# Tuning an antibody against a BLUF domain protein

The target is a BLUF domain-containing protein from Curtobacterium. Its binding site combines a helical face near the N-terminus, a long loop and the C-terminal end.

Target sequence: MLSLIYSSVATRSLDDDDLAGLLAQSRRANAENDITGVLLFRNGYFLQLLEGPDQAVRAKMATIKHDDRHTKVTVLTEELIEERQFPEWTMGYPAEDTDVEQAPGYRTTFDDLDAADGTQISSLPALRELIRWFRPSPR

Starting antibody Fv: VH: EVQLVESGGGLVQPGGSLRLSCAASGFTSKSLDIHWVRQAPGKGLEWVAYIYTGKGWKYYADSVKGRFTISADTSKNTAYLQMNSLRAEDTAVYYCARPDGRFKGGPSPFDYWGQGTLVTVSS VL: DIQMTQSPSSLSASVGDRVTITCRASQSIAFSLAWYQQKPGKAPKLLIYSASTLQSGVPSRFSGSRSGTDFTLTISSLQPEDFATYYCQQTLLFPLTFGQGTKVEIK

Co-folded model of the target and the binder:
Amino acid sequence: MLSLIYSSVATRSLDDDDLAGLLAQSRRANAENDITGVLLFRNGYFLQLLEGPDQAVRAKMATIKHDDRHTKVTVLTEELIEERQFPEWTMGYPAEDTDVEQAPGYRTTFDDLDAADGTQISSLPALRELIRWFRPSPR
Amino acid sequence: EVQLVESGGGLVQPGGSLRLSCAASGFTSKSLDIHWVRQAPGKGLEWVAYIYTGKGWKYYADSVKGRFTISADTSKNTAYLQMNSLRAEDTAVYYCARPDGRFKGGPSPFDYWGQGTLVTVSS
Amino acid sequence: DIQMTQSPSSLSASVGDRVTITCRASQSIAFSLAWYQQKPGKAPKLLIYSASTLQSGVPSRFSGSRSGTDFTLTISSLQPEDFATYYCQQTLLFPLTFGQGTKVEIK
């Protein structure tokens, strides 16, 4: 299956009700296509991981590129995986901004996005550490 | 260590009001994410309401929408369920419940449950 | 809203039996399904999340599986402490919804 991480720059849809609607729509659509993932919104940037069947993830990316809630959609990583990192979540969204700011790789990842106006990162290890930090501990 | 404790249940007449409390302790998160789930005598589980204080998000089951209001006081780590216009079918044990994890504000399984508080709506 | 149809509503079994409980979602929920155990007078206890992942401390005789919108809880060898009511719950979208429950009784 395909694992893909992209970044993008928000245009204007930032209020909490819009975010709740976006998440609900994404969860419904992703369940229909066996897609799981995580969405992070910070400093006007979207950072999203999608994982699922190759064709479904690629079709989802085509839809995402035409969504007017963001611009500068940039694929940061694309790789084949054997197991999902977030099987529990059709779209996870992290709690409280202060917790995520302490995650390994957060500062490096978002400093890179700031420097490149949302279009690239220089440290894939930092991005992978940030994503790994969101994986649930065993319950 | 980690606990959810409900209170405020009791006997009330149809059309009356009651406020339930859910006191949370032992959690390290700044925000509250509390569900209410009810169970009528001899019946199954029914999800009632949810609050996430981090974004101010609130959700209700259709059976209680417009009659029940969920709220929270984060300084007391307590969620509240204000129940108005009570009906006989609202008779149930009311549980509060909470997920465990870094993802909040969305649907999730419930790792922690309180002991329940009984609400009886009867003439 | 997503409806969860759970079956059977009750079953009788002996210690050592293999027990299977099923739950069907009215639409795709991917792996967003949990199973709970509830004993009389007690709050429910989370057994399984993400359709097939055991909660910490849950015995390995419990397992969960998914086939499309059909979900199964299996107890491979029923123990005396497993006589309880079991509920599925979808965790994809609000409003959260439970199956009707399955009471597992001593034969």

All structures and outcomes here come from prediction, and none has been measured. Numbering is sequential along each chain, and antibody residues are labelled heavy or light. Each mutant is built on and compared with the baseline, the best design so far.

## 1. Light Ser28Asn/Leu92Tyr

Light Ser28, in CDR-L1, hydrogen-bonds to the backbone of target Ala31, while light Leu92, in CDR-L3, rests against target Arg27, Ala31 and Thr90. The mutant is predicted to bind far more weakly and is dropped. No reliable pose emerges. Tyrosine may crowd the helix, but either change could be responsible.

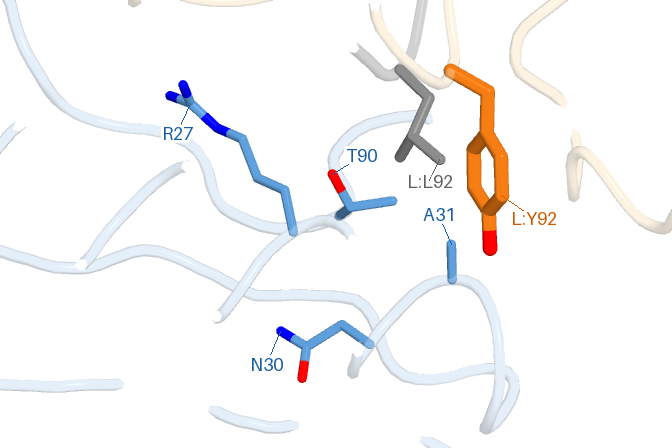
Light Leu92Tyr beside target Arg27, Ala31 and Thr90, with the old side chain gray, the new one orange and target residues blue. In every panel, a dashed line is a polar contact in that particular model; some don't hold up in repeat predictions, and the text doesn't count them.

## 2. Heavy Lys55Tyr

In CDR-H2, heavy Lys55 forms a salt bridge with target Asp16. Expected affinity is about the same, so lysine stays. Tyrosine touches target Asp16, Tyr93 and Glu96 and hydrogen-bonds to the Pro94 backbone, which plausibly offsets the lost charge pair.

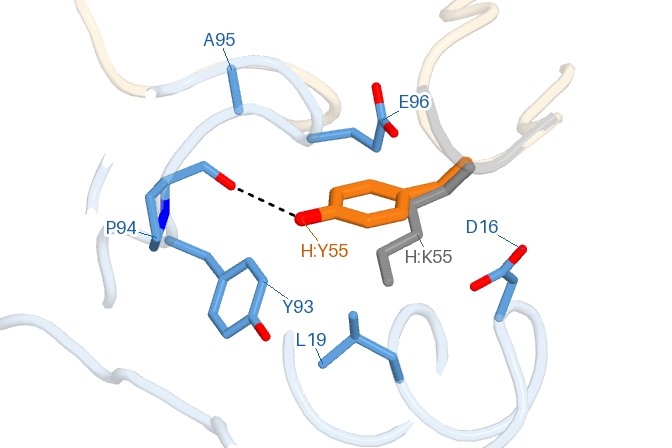
Heavy Lys55Tyr among target Asp16, Tyr93, Pro94 and Glu96.

## 3. Heavy Pro109Tyr/light Phe31Ile

Heavy Pro109, in CDR-H3, lies against target Arg139, and light Phe31, in CDR-L1, grazes target Pro87. The pair is expected to reduce affinity and is discarded. Isoleucine settles against target Pro87, but tyrosine only brushes Glu88. Target Arg139 loses contact with heavy position 109 and light Gln55, a possible cause, although other light-chain contacts also disappear.

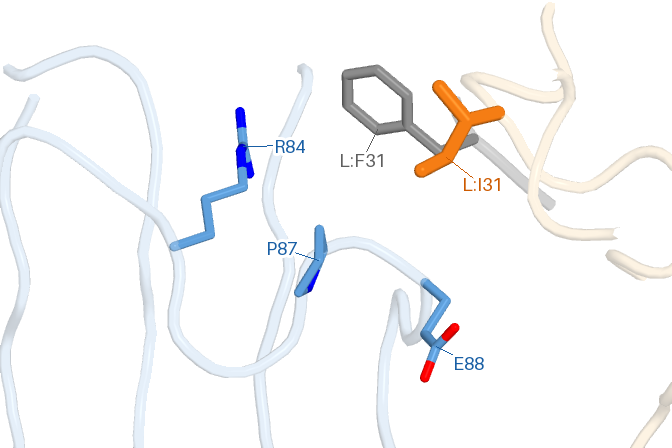
Light Phe31Ile near target Arg84, Pro87 and Glu88.

## 4. Heavy Phe103Tyr

Heavy Phe103 of CDR-H3 nestles among target residues including Val38, Trp89, Tyr93 and Phe134. Predicted binding hardly moves, and phenylalanine remains. Tyrosine hydrogen-bonds to the backbone of target Phe134 but loses Phe86 and Pro94. This largely nonpolar patch seems to accept either ring.

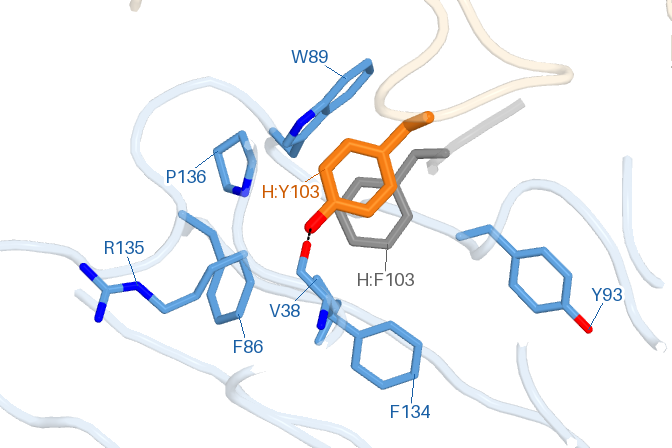
Heavy Phe103Tyr among target Val38, Trp89, Tyr93 and Phe134.

## 5. Heavy Ser31His

Heavy Ser31, in CDR-H1, has no lasting contact with the target. The mutant is predicted to bind about as tightly, so the baseline stands. Histidine reaches target Glu96, but this probably peripheral contact seems to add little.

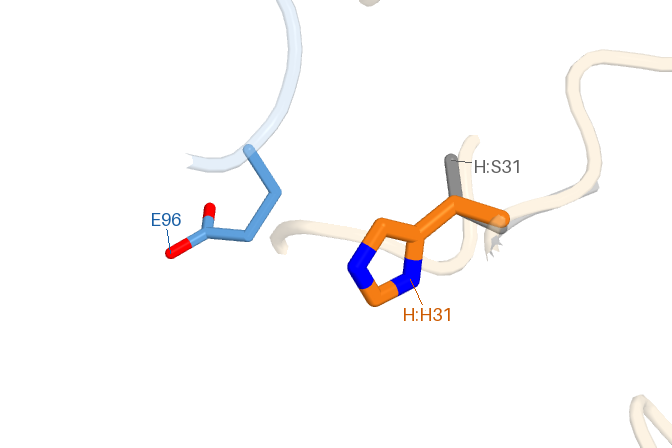
Heavy Ser31His beside target Glu96.

## 6. Heavy Tyr59Asp

Heavy Tyr59, in CDR-H2, only skims target Ala20. The change is expected to enhance affinity and joins the baseline. Aspartate makes no persistent target contact, but heavy Lys55 gains a salt bridge with target Asp97. The benefit may therefore be indirect, through how the loop sits.

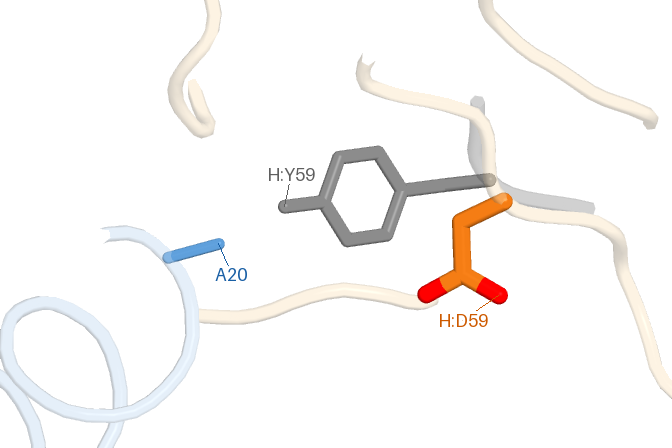
Heavy Tyr59Asp near target Ala20.

## 7. Heavy Pro107Trp

Within CDR-H3, heavy Pro107 presses against target Arg27. This mutant is predicted to bind much more weakly, and proline is kept. The complex cannot be modelled with confidence. Proline restricts the backbone, so a bulky replacement may both reshape the loop and crowd the interface.

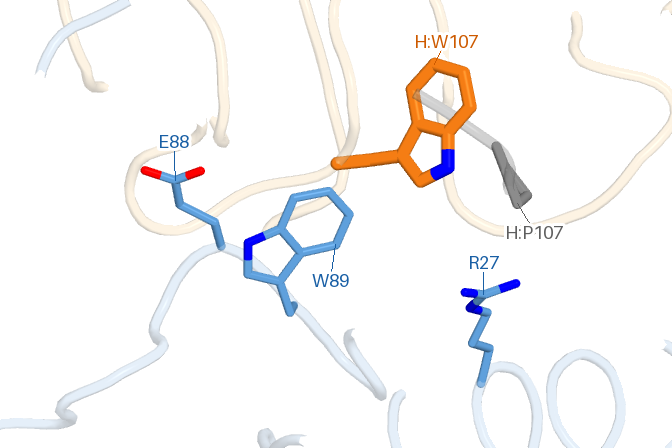
Heavy Pro107Trp laid onto the earlier design's pose, with target Arg27, Glu88 and Trp89.

## 8. Heavy Ser29Arg/Pro109Ser

Heavy Ser29, in CDR-H1, brushes target Glu96, while heavy Pro109 meets target Arg139 through packing and a backbone hydrogen bond. Together the changes are expected to reduce affinity, and neither is kept. Arginine finds no steady partner, the new serine scarcely reaches target Arg139, and light Gln55 again loses that residue. This suggests that proline helps seat the target's tail, though no mutant isolates its role.

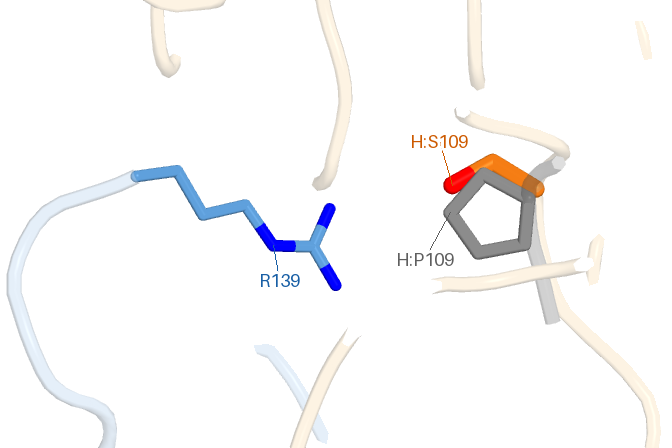
Heavy Pro109Ser beside target Arg139.

## 9. Heavy Lys55Thr

Heavy Lys55 now forms salt bridges with target Asp16 and Asp97. Threonine is expected to reduce affinity sharply and is rejected. There is no trustworthy pose to inspect. Since uncharged tyrosine is tolerated on the earlier baseline, lost reach may matter as well as lost charge.

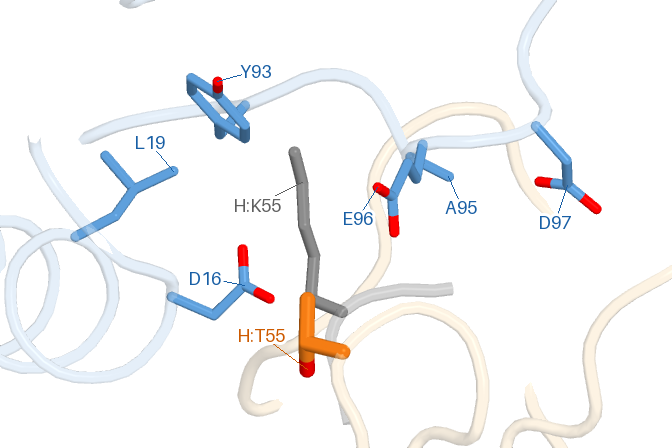
Heavy Lys55Thr with target Asp16, Glu96 and Asp97.

## 10. Light Leu92Asn

Light Leu92 still lies against target Arg27, Ala31 and Thr90. With asparagine, the antibody is predicted to bind more tightly and becomes the baseline. The amide hydrogen-bonds to target Thr90 and the Arg27 backbone, so a compact polar group probably satisfies partners that leucine can only cover. Elsewhere, heavy Lys55 switches its second salt bridge from target Asp97 to Glu96.

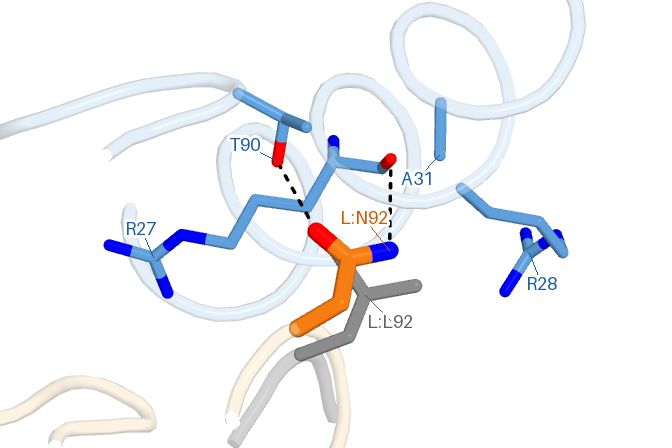
Light Leu92Asn among target Arg27, Ala31 and Thr90.

## 11. Heavy Asp100Leu

Heavy Asp100, in CDR-H3, has no stable target contact in this baseline. The prediction is for weaker binding, so aspartate stays. Leucine merely grazes target Trp89, and the contacts do not explain the loss.

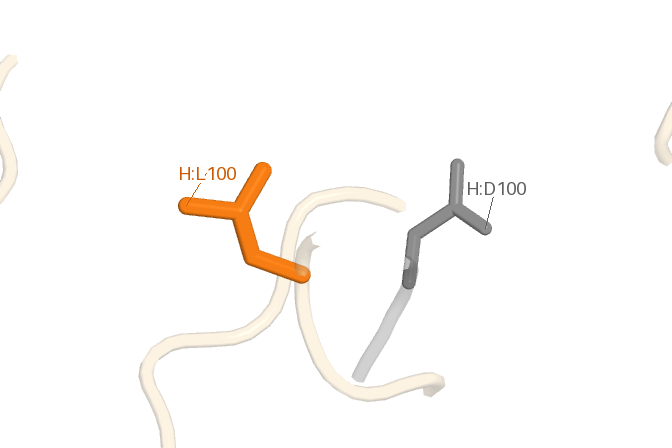
Heavy Asp100Leu, with no target residue close enough to draw.

## 12. Heavy Asp100Leu/Lys104Tyr

The same leucine now comes with a change at heavy Lys104, a CDR-H3 residue resting on target Ala95. Expected affinity is roughly unchanged, and the pair is not adopted. Tyrosine keeps that contact, leucine brushes target Arg139, and heavy Pro109 regains its packing there. Tyrosine appears to offset leucine's cost, though how is unclear.

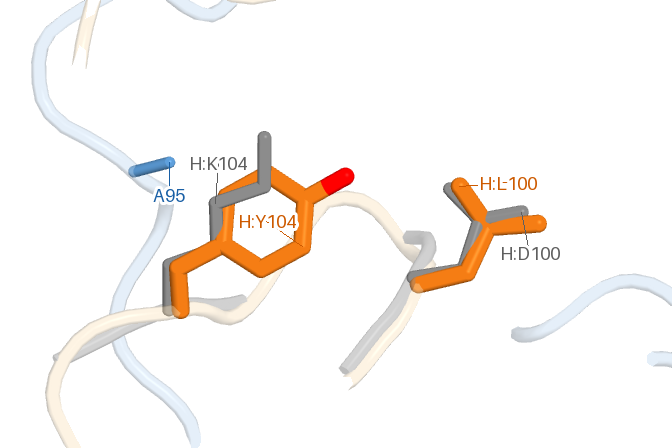
Heavy Asp100Leu/Lys104Tyr with target Ala95.

## 13. Heavy Lys104Tyr

Here only heavy Lys104, the neighbour of target Ala95, changes. Predicted binding stays about level, leaving the baseline in place. Tyrosine adds a hydrogen bond to target Asp97 while heavy Ser29 loses its own, perhaps an even trade. Any help from this tyrosine seems to depend on context.

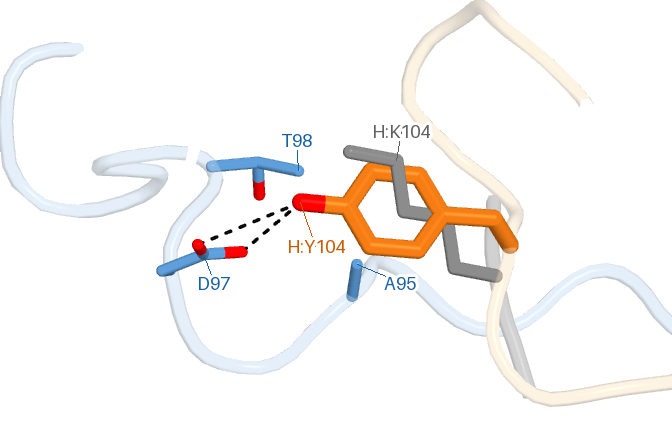
Heavy Lys104Tyr near target Ala95, Asp97 and Thr98.

## 14. Heavy Gly106Thr/light Ser28Ala

Heavy Gly106, in CDR-H3, hardly reaches target Arg27, and light Ser28 rests on target Ala31. The pair is expected to enhance affinity and is carried forward. Threonine lies against target Trp89 and hydrogen-bonds to Arg27 and the Tyr93 backbone, while alanine touches target Ala31 and Glu32. Bridging the target's helix and loop is a plausible benefit, but neither change is tested alone.

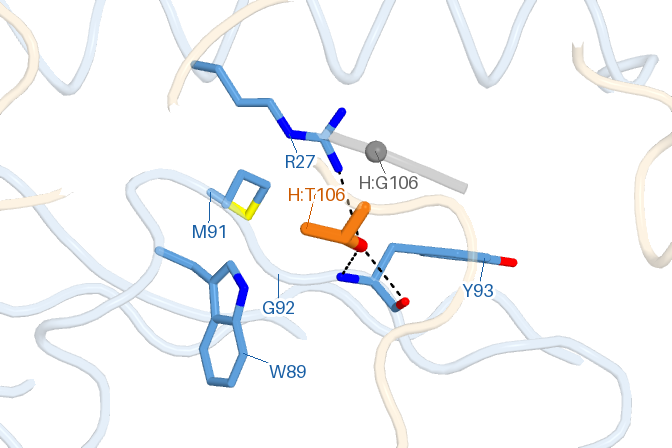
Heavy Gly106Thr among target Arg27, Trp89 and Tyr93.

## The resulting design

The best design carries heavy Tyr59Asp/Gly106Thr and light Ser28Ala/Leu92Asn, and is predicted to bind far more tightly than the starting antibody.

Final sequence: VH: EVQLVESGGGLVQPGGSLRLSCAASGFTSKSLDIHWVRQAPGKGLEWVAYIYTGKGWKDYADSVKGRFTISADTSKNTAYLQMNSLRAEDTAVYYCARPDGRFKGTPSPFDYWGQGTLVTVSS VL: DIQMTQSPSSLSASVGDRVTITCRASQAIAFSLAWYQQKPGKAPKLLIYSASTLQSGVPSRFSGSRSGTDFTLTISSLQPEDFATYYCQQTNLFPLTFGQGTKVEIK

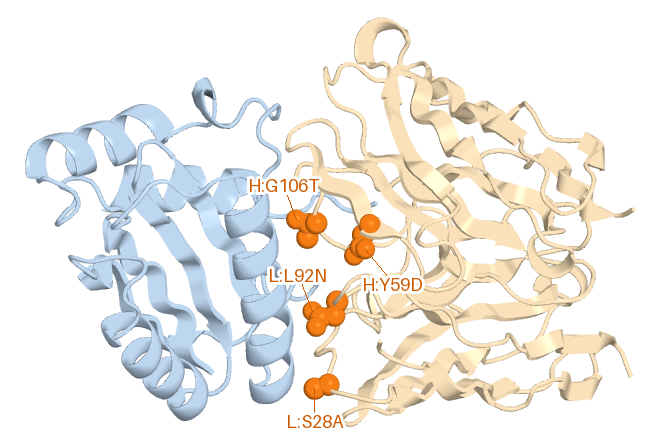
The final complex, with the target pale blue, the antibody pale orange and side chains that differ from the start as orange spheres.

## What this target wants

The predictions favor an aromatic ring at heavy 103 against target Trp89, Tyr93 and Phe134, and a long side chain at heavy 55 reaching target Asp16 and Glu96. Near target Arg27, they favor asparagine at light 92, proline at heavy 107, and threonine at heavy 106 paired with alanine at light 28. Aspartate is preferred to tyrosine at heavy 59, probably indirectly. Heavy Trp57 covers the target's helix and heavy Asp111 pairs with target Arg139, though neither is varied.

The predictions argue against bulk at heavy 107, a short side chain at heavy 55, and leucine alone at heavy 100. Replacing heavy Pro109 or putting tyrosine at light 92 also looks risky, although that evidence comes only from paired changes.